# A nanobody against a PC4 C-terminal domain protein

The starting design was a 126-residue nanobody directed at a Bacillota protein containing a transcriptional coactivator p15 (PC4) C-terminal domain. All structures and outcomes here came from computational prediction and may not hold for real binding. Residues are numbered sequentially along each chain, without an antibody numbering scheme.

Target: MIGGGKMSDWKNIKIDGIARIEKCVGEFQIWELRKTPYGKFKVKIFERIDGSFAGFTNIRLKSIEDGSPESGVGFGISISEALEDTLNNFMEMLNQRKELSEDDFEWSHPDDF

Starting nanobody: QVQLVESGGGLVQAGGSLRLSCAASGRTSGIRSVGWFRQAQGKEREFVATILRATGRTYYTNSVKGRFTISRDDATNTVYLQMNSLKPEDTAIYYCAAKTNYRNPDGLDPDAYDYWGQGTQVTVSS

Folding the sequences together gives this model.
């Protein structure tokens, strides 16, 4: 069977030892020229099992509390909504900081994005 | 380590309201989000609501939007779930969970949460 309704079959795959599968359905290059160190970063959008979408930035802001790198994150019922929510969340994280330098940021490892 | 204690569950008639509380203690400064999840008898645990520490943004599963409100009181390290217009379908054990790690940033994913309360029963009669 080669079509007909099989696009969502990946959501039904169950293999012992694999916690979940996610499908990357969008990758966007974002130009941000004021607060982040390199002028651009990326957002990946993943389709969730329930058909909604999650977005994550590949540039992370180190927490003032413990230095742990935090991605921008967002959610939506469409790719565009999830992208907008991700960017709004990340910009709010940046805007809450009075001063930012390159040392406040960490790129995700390519295999962790 | 973080400890979470839920309270406020009980029996309520359809259309009624309940307010759940989740009191956090221990190393609470590392909490990145607090979420509410629920598990009905015979079903898997499902996402209900979460609040992100960094921005205060809130997210809800579709079936509770407009009826449930998550909020927090940083002075008491307590997160609340106000549940209005309750329906029999809302009957479940409600769990509070805290996310302190950064490896899975998806605050709607129960696997991202590393600390869990013991749960509080909510029963909505028709």
């Amino acid at each position: 069977m080669i079509g007909g309704g099989k696009m969502s079959d990946w959501k039904n795959i169950k293999i012992d030892g694999i916690a979940r599968i996610e499908k990357c359905v969008g990758e966007f290059q974002i130009w941000e020229l004021r607060k982040t160190p390199y002028g651009k970063f990326k957002v990946k959008i993943f389709e969730r099992i329930d058909g909604s979408f999650a977005g994550f930035t590949n540039i992370r802001l180190k927490s003032i509390e413990d230095g742990s790198p935090e991605s921008g994150v967002g959610f939506g019922i469409s790719i565009s909504e999830a992208l907008e929510d991700t960017l709004n969340n990340f910009m709010e994280m940046l805007n809450q900081r009075k001063e930012l330098s390159e040392d406040d940021f960490e790129w995700s490892h390519p295999d962790d994005f | 380590q973080v400890q979470l204690v839920e309270s406020g569950g009980g029996l309520v008639q359809a259309g009624g309201s309940l307010r759940l509380s989740c009191a956090a203690s221990g190393r609470t400064s590392g909490i990145r989000s607090v979420g509410w999840f629920r598990q009905a008898q015979g079903k898997e645990r499902e996402f209900v609501a979460t609040i992100l520490r960094a921005t205060g943004r809130t997210y809800y599963t579709n079936s509770v939007k407009g009826r449930f409100t998550i909020s927090r009181d940083d002075a008491t390290n307590t997160v609340y779930l106000q549940m209005n217009s309750l329906k029999p379908e809302d009957t479940a054990i409600y769990y509070c969970a805290a996310k302190t790690n950064y490896r899975n940033p998806d605050g709607l994913d129960p696997d991202a949460y590393d600390y869990w309360g013991q749960g509080t029963q909510v029963t909505v009669s028709s």

The nanobody sat on the target with all three loops. In CDR1, R32 met target D66, S68 and E70. CDR2 reached target E70 through R53 and laid T55, R57 and Y59 along a helical face carrying target D85, N88, N89 and E92. CDR3 covered the target's strands at R48, F56 and F75 and extended to its loop residue R20. Each candidate was built on, and compared with, the best design so far, called the incumbent.

## Along the target's strands and helical face

Y102I likely made the binder neither tighter nor looser, and the incumbent stayed. The CDR3 tyrosine had rested against target P69, and isoleucine did the same. A proline ring offers a small nonpolar surface, which an aliphatic side chain apparently covered as well as an aromatic one.

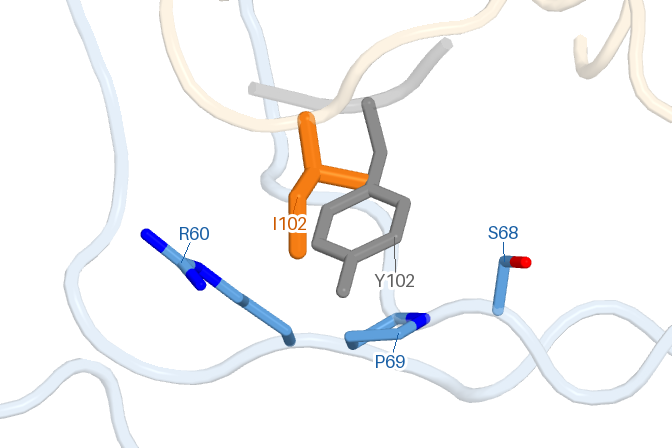
Y102I near target R60, S68 and P69, with the old side chain in gray, the new one in orange and target residues in blue. Here and below, any dashes link polar atoms that lie close in one sampled model; the text goes by what most predictions agree on, which may be fewer bonds.

The L52V candidate came out as a probably looser binder and was dropped. In CDR2, L52 had only grazed target V73 and N89. The shorter valine made no consistent contact, and binder T55 lost its hydrogen bond to N89. The leucine may have helped position the loop despite touching so little itself.

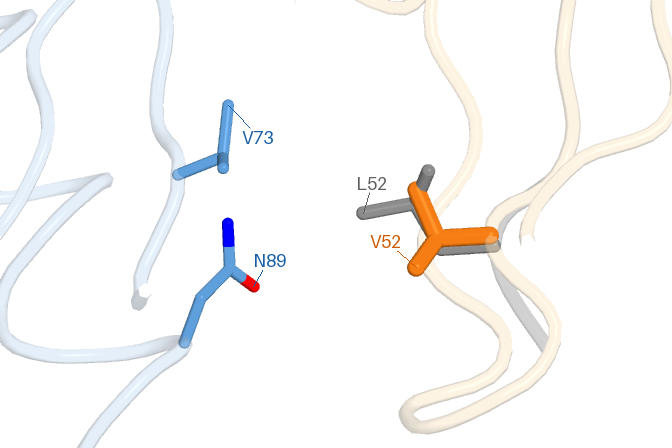
L52V beside target V73 and N89.

R57M was predicted to weaken binding sharply. This CDR2 arginine had formed salt bridges with target D85 and E92 while lying across N88 and N89. With methionine, the binder could not be placed reliably. Methionine is long and flexible too, but uncharged, so the loss of pairing with the two helical acids was the likely cause.

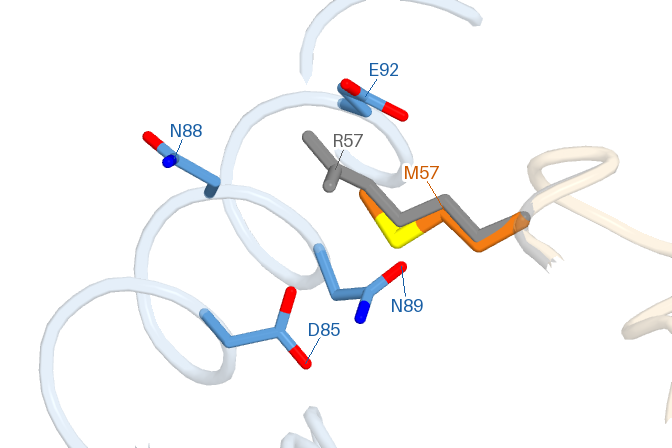
R57M overlaid on the earlier pose, with target D85, N88, N89 and E92.

With L52E/D106Y, the binder was expected to grip the target far worse. No dependable pose emerged. The first change put a charge where L52 had brushed target V73 and N89. The second removed a CDR3 aspartate that paired with target R48 and lay against F56 and F75, albeit near the like charge of E22. Either could have been responsible, and this candidate could not separate them.

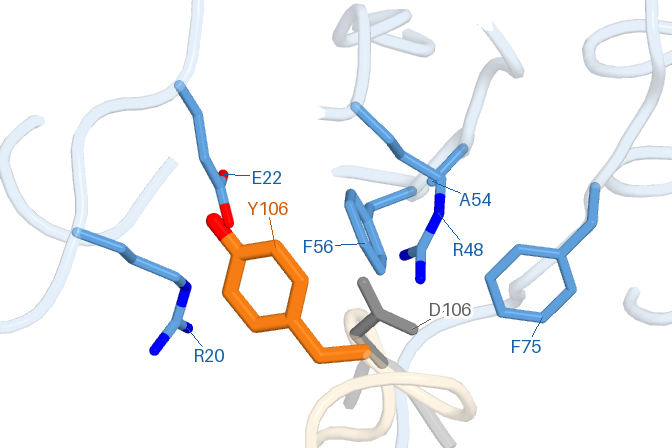
D106Y overlaid on the earlier pose, with target R20, E22, R48, A54, F56 and F75.

The Y59K change seemed to hurt predicted binding badly. The CDR2 tyrosine had packed against target F75 and D85 and hydrogen-bonded to D85 and N89, whereas the lysine version had no settled position on the target. Lysine could in principle pair with D85, but probably could not replace a broad ring with a rigidly placed hydroxyl.

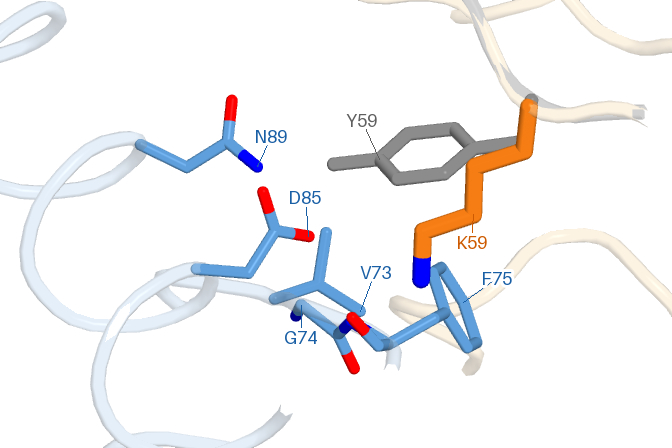
Y59K overlaid on the earlier pose, with target V73, G74, F75, D85 and N89.

## CDR3 around target R20, R48 and F56

L108T likely made the binder much looser than the incumbent. L108 had leaned on target R48 and F75, and with threonine the modelled complex became uncertain. A short, polar side chain presumably left the phenylalanine ring and the arginine's hydrocarbon stem poorly covered.

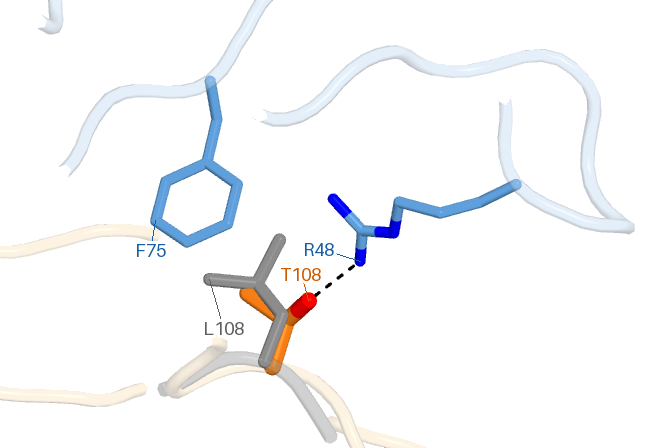
L108T beside target R48 and F75.

D109Q was judged a probably tighter binder and became the incumbent. D109 had formed a salt bridge with target R20 but also sat close to the acidic target E22. Glutamine gave up the bridge, still lay against R20 and removed the like-charge pairing. Binder D111, already bridged to R20, now packed against it as well. Relief of repulsion may have outweighed the loss of a second acid on the same arginine.

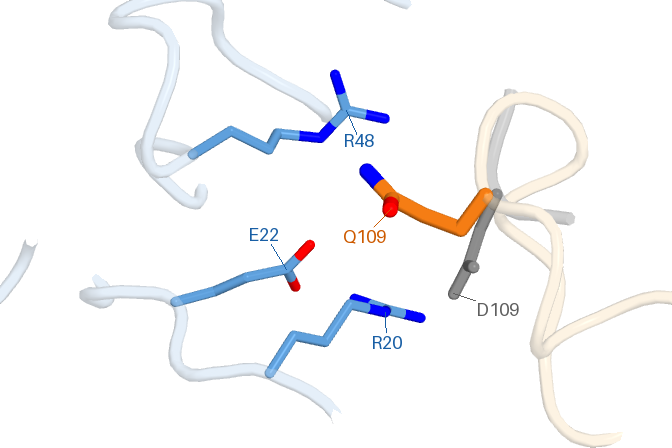
D109Q among target R20, E22 and R48.

P105I was predicted to weaken binding and was not kept. The proline had sat against target F56, while isoleucine only skimmed F56 and R20. Binder N104 moved onto F56, binder A54 reached target M93, and binder R32 gained a hydrogen bond to the backbone of target P69. However, R32 lost its salt bridge to target D66, and binder D111 its packing on R20. Such scattered shifts suggested that proline's rigid ring had helped set how the binder sat.

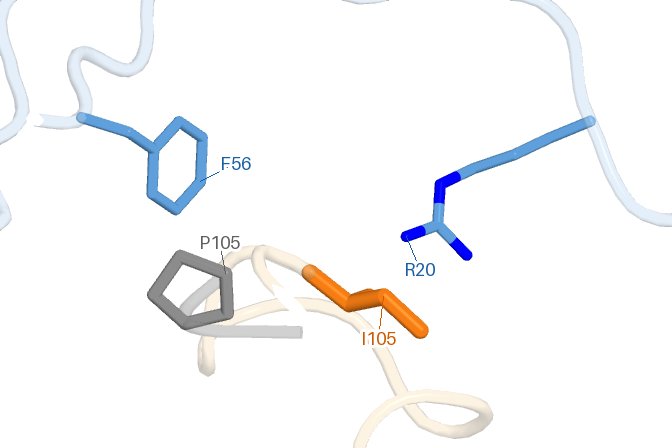
P105I near target R20 and F56, with the old binder overlaid on the new pose.

With S29F/D111L, the modelled grip was far worse. S29 in CDR1 had made only glancing contact with target E65, while D111 had packed and paired with target R20. The candidate yielded no trustworthy pose. Removing the remaining salt bridge to R20 was a plausible cause, although the bulky phenylalanine could also have contributed.

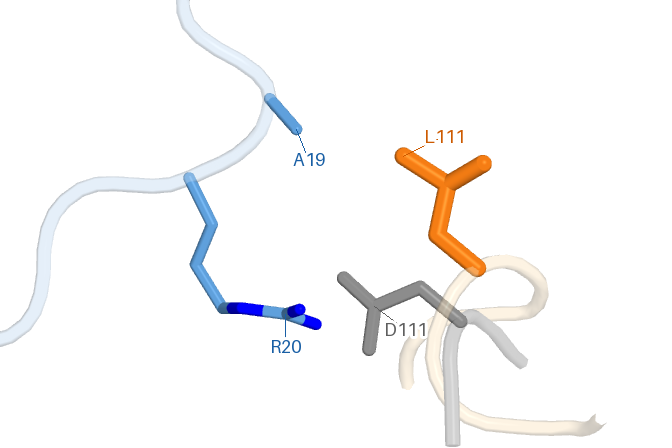
D111L beside target A19 and R20.

The D106H change appeared to do severe harm to predicted binding. Where aspartate had bridged to target R48 and fitted against F56 and F75, histidine left the binder without a well-defined placement. Its ring is larger and cannot supply the negative charge that complemented R48.

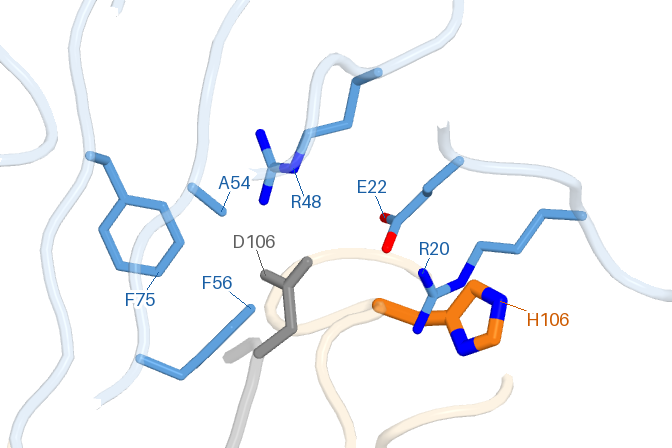
D106H overlaid on the earlier pose, with target R20, E22, R48, A54, F56 and F75.

D106N likely made the binder far looser too, again with no reliable pose. Asparagine is almost the same size and shape as aspartate, so bulk was an unlikely explanation. All three replacements tried at this position lacked the negative charge, which pointed to the salt bridge with target R48. Here, unlike at binder position 109, an acid seemed worth its proximity to target E22.

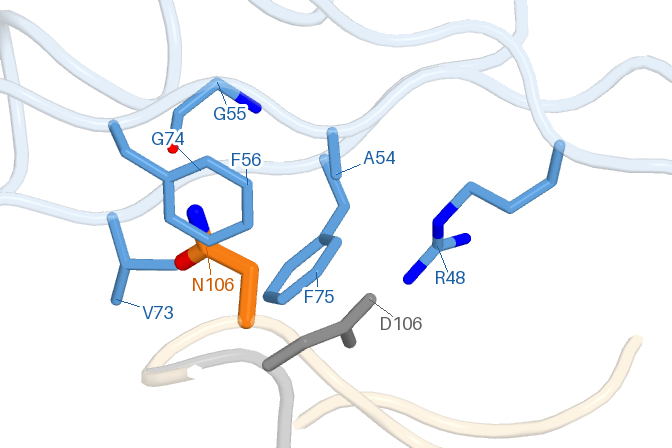
D106N overlaid on the earlier pose, with target R48, A54, G55, F56, V73, G74 and F75.

## CDR1 at the acidic loop

S29N/R32L came out as probably tighter and took over as the incumbent, retaining D109Q. By then R32 had salt bridges to target D66 and E70, a hydrogen bond to S68 and packing against E70. Leucine kept only the packing. N29 lightly touched target E65, as serine had, and also D66.

Elsewhere, binder R53 picked up a salt bridge to D66, binder A54 settled against target M93, and binder Y102 exchanged contact with target S68 for R60. Two arginines may have been competing for one acidic patch, but neither change was tested alone, so the credit belonged to the pair.

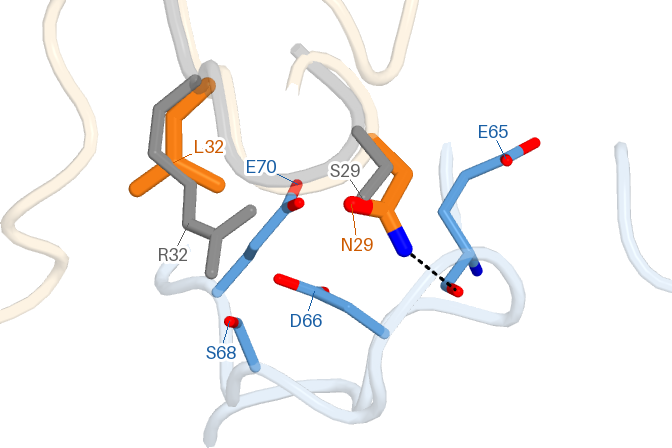
R32L and S29N near target E65, D66, S68 and E70.

I31T was predicted to strengthen binding and was carried forward into a new incumbent. Neither isoleucine nor threonine made lasting contact with the target. Its neighbours did: binder N29 now packed against target D66, and the backbone of binder G30 hydrogen-bonded to it, while binder R53 lost a hydrogen bond to target S63. The smaller, more polar residue may have let CDR1 settle closer to the acidic loop.

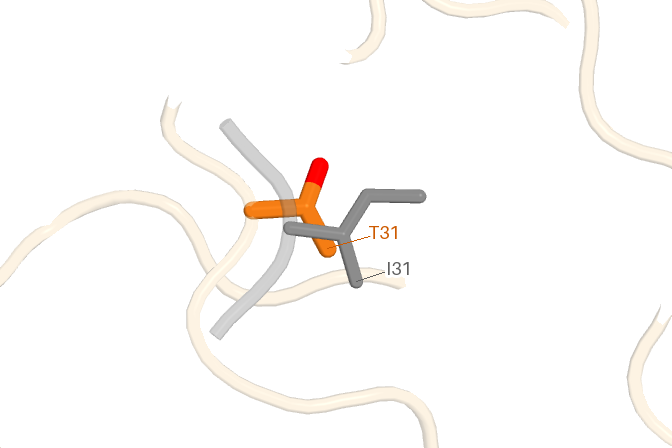
I31T, with no target residue close enough to be drawn.

## CDR2 around target E92 and M93

With T55S, the binder was expected to grip worse, and the incumbent stayed. Serine preserved the hydrogen bond to target N89 and added a backbone hydrogen bond to target Q96, but lost threonine's packing against target E92. Although binder R53 gained packing on target E70, binder L32 lost it. Binder R57 also came off target N88, and the bond from binder G30 to target D66 disappeared. Threonine's methyl group may have steadied the fit well beyond its own contact.

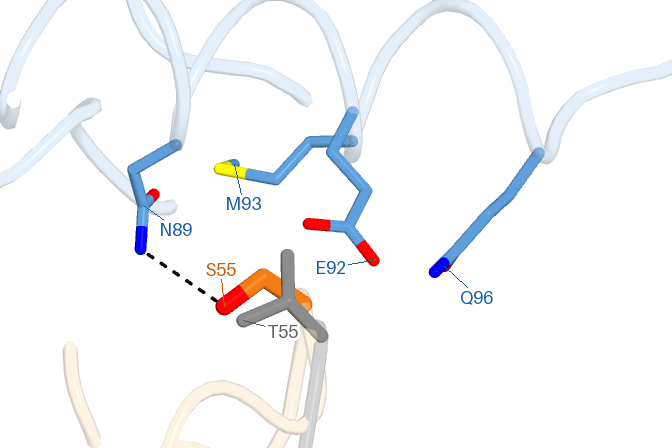
T55S among target N89, E92, M93 and Q96.

The A54V change seemed to make no real difference to predicted binding and was not adopted. Binder A54 had touched target M93. Valine reached both M93 and target E70, and binder L52 now packed against target V73. In exchange, CDR1 lost the G30 bond to target D66 and the L32 contact with E70. The gains and losses appeared to cancel.

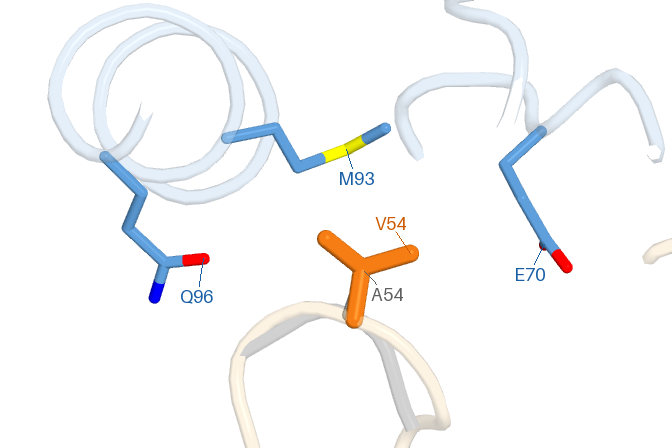
A54V beside target E70, M93 and Q96.

R57M, tried again on the current incumbent, likely made the binder much looser. This time there was a pose to inspect. Methionine scarcely reached target N89, and the salt bridges to target D85 and E92 were gone, along with the packing on N88. Binder G30 and L32 also lost their holds on target D66 and E70, and binder Y102 slipped from target R60 to S68. The changes accumulated elsewhere evidently could not compensate for this arginine.

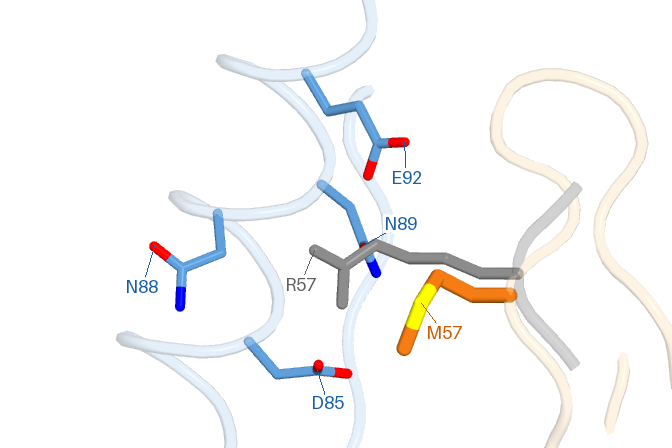
R57M among target D85, N88, N89 and E92.

## The whole interface

The best design overall carried S29N/I31T/R32L/D109Q. It was predicted to bind far better than the starting nanobody, with a confidently modelled interface.

Final nanobody: QVQLVESGGGLVQAGGSLRLSCAASGRTNGTLSVGWFRQAQGKEREFVATILRATGRTYYTNSVKGRFTISRDDATNTVYLQMNSLKPEDTAIYYCAAKTNYRNPDGLQPDAYDYWGQGTQVTVSS

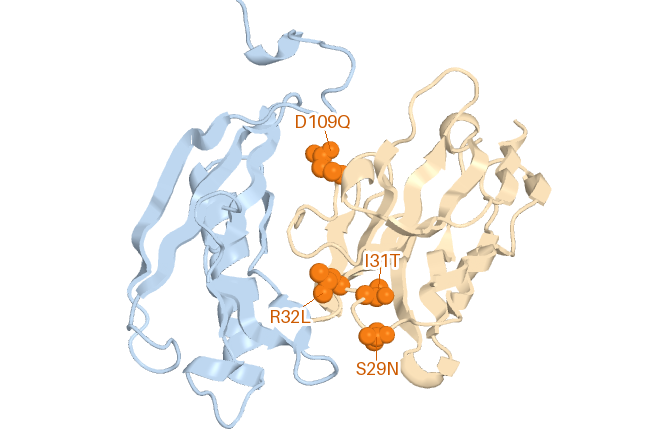
The final complex, with the target in pale blue, the binder in pale orange and the side chains that differ from the start as orange spheres.

The predictions favored a binder that engaged both the target's helical face and its strands. In CDR2, that meant arginine at 57 spanning target D85 and E92, tyrosine at 59 against target F75 and D85, and threonine at 55 meeting target N89 and E92. In CDR3, it meant aspartate at 106 for target R48, leucine at 108 on target F75 and proline at 105 on target F56. Near target R20 and E22, neutral glutamine was preferred at 109, with aspartate retained at 111, although that residue was never changed alone.

At target D66 and E70, the favored arrangement had binder R53 supplying the positive charge, with N29 and L32 alongside and a small polar residue at 31. Binder positions 54 and 102 tolerated the nonpolar alternatives tried, without gain. The predictions argued against neutralizing binder positions 57 or 106, replacing the rings at 59 or 105, and shortening the side chains at 52, 55 or 108.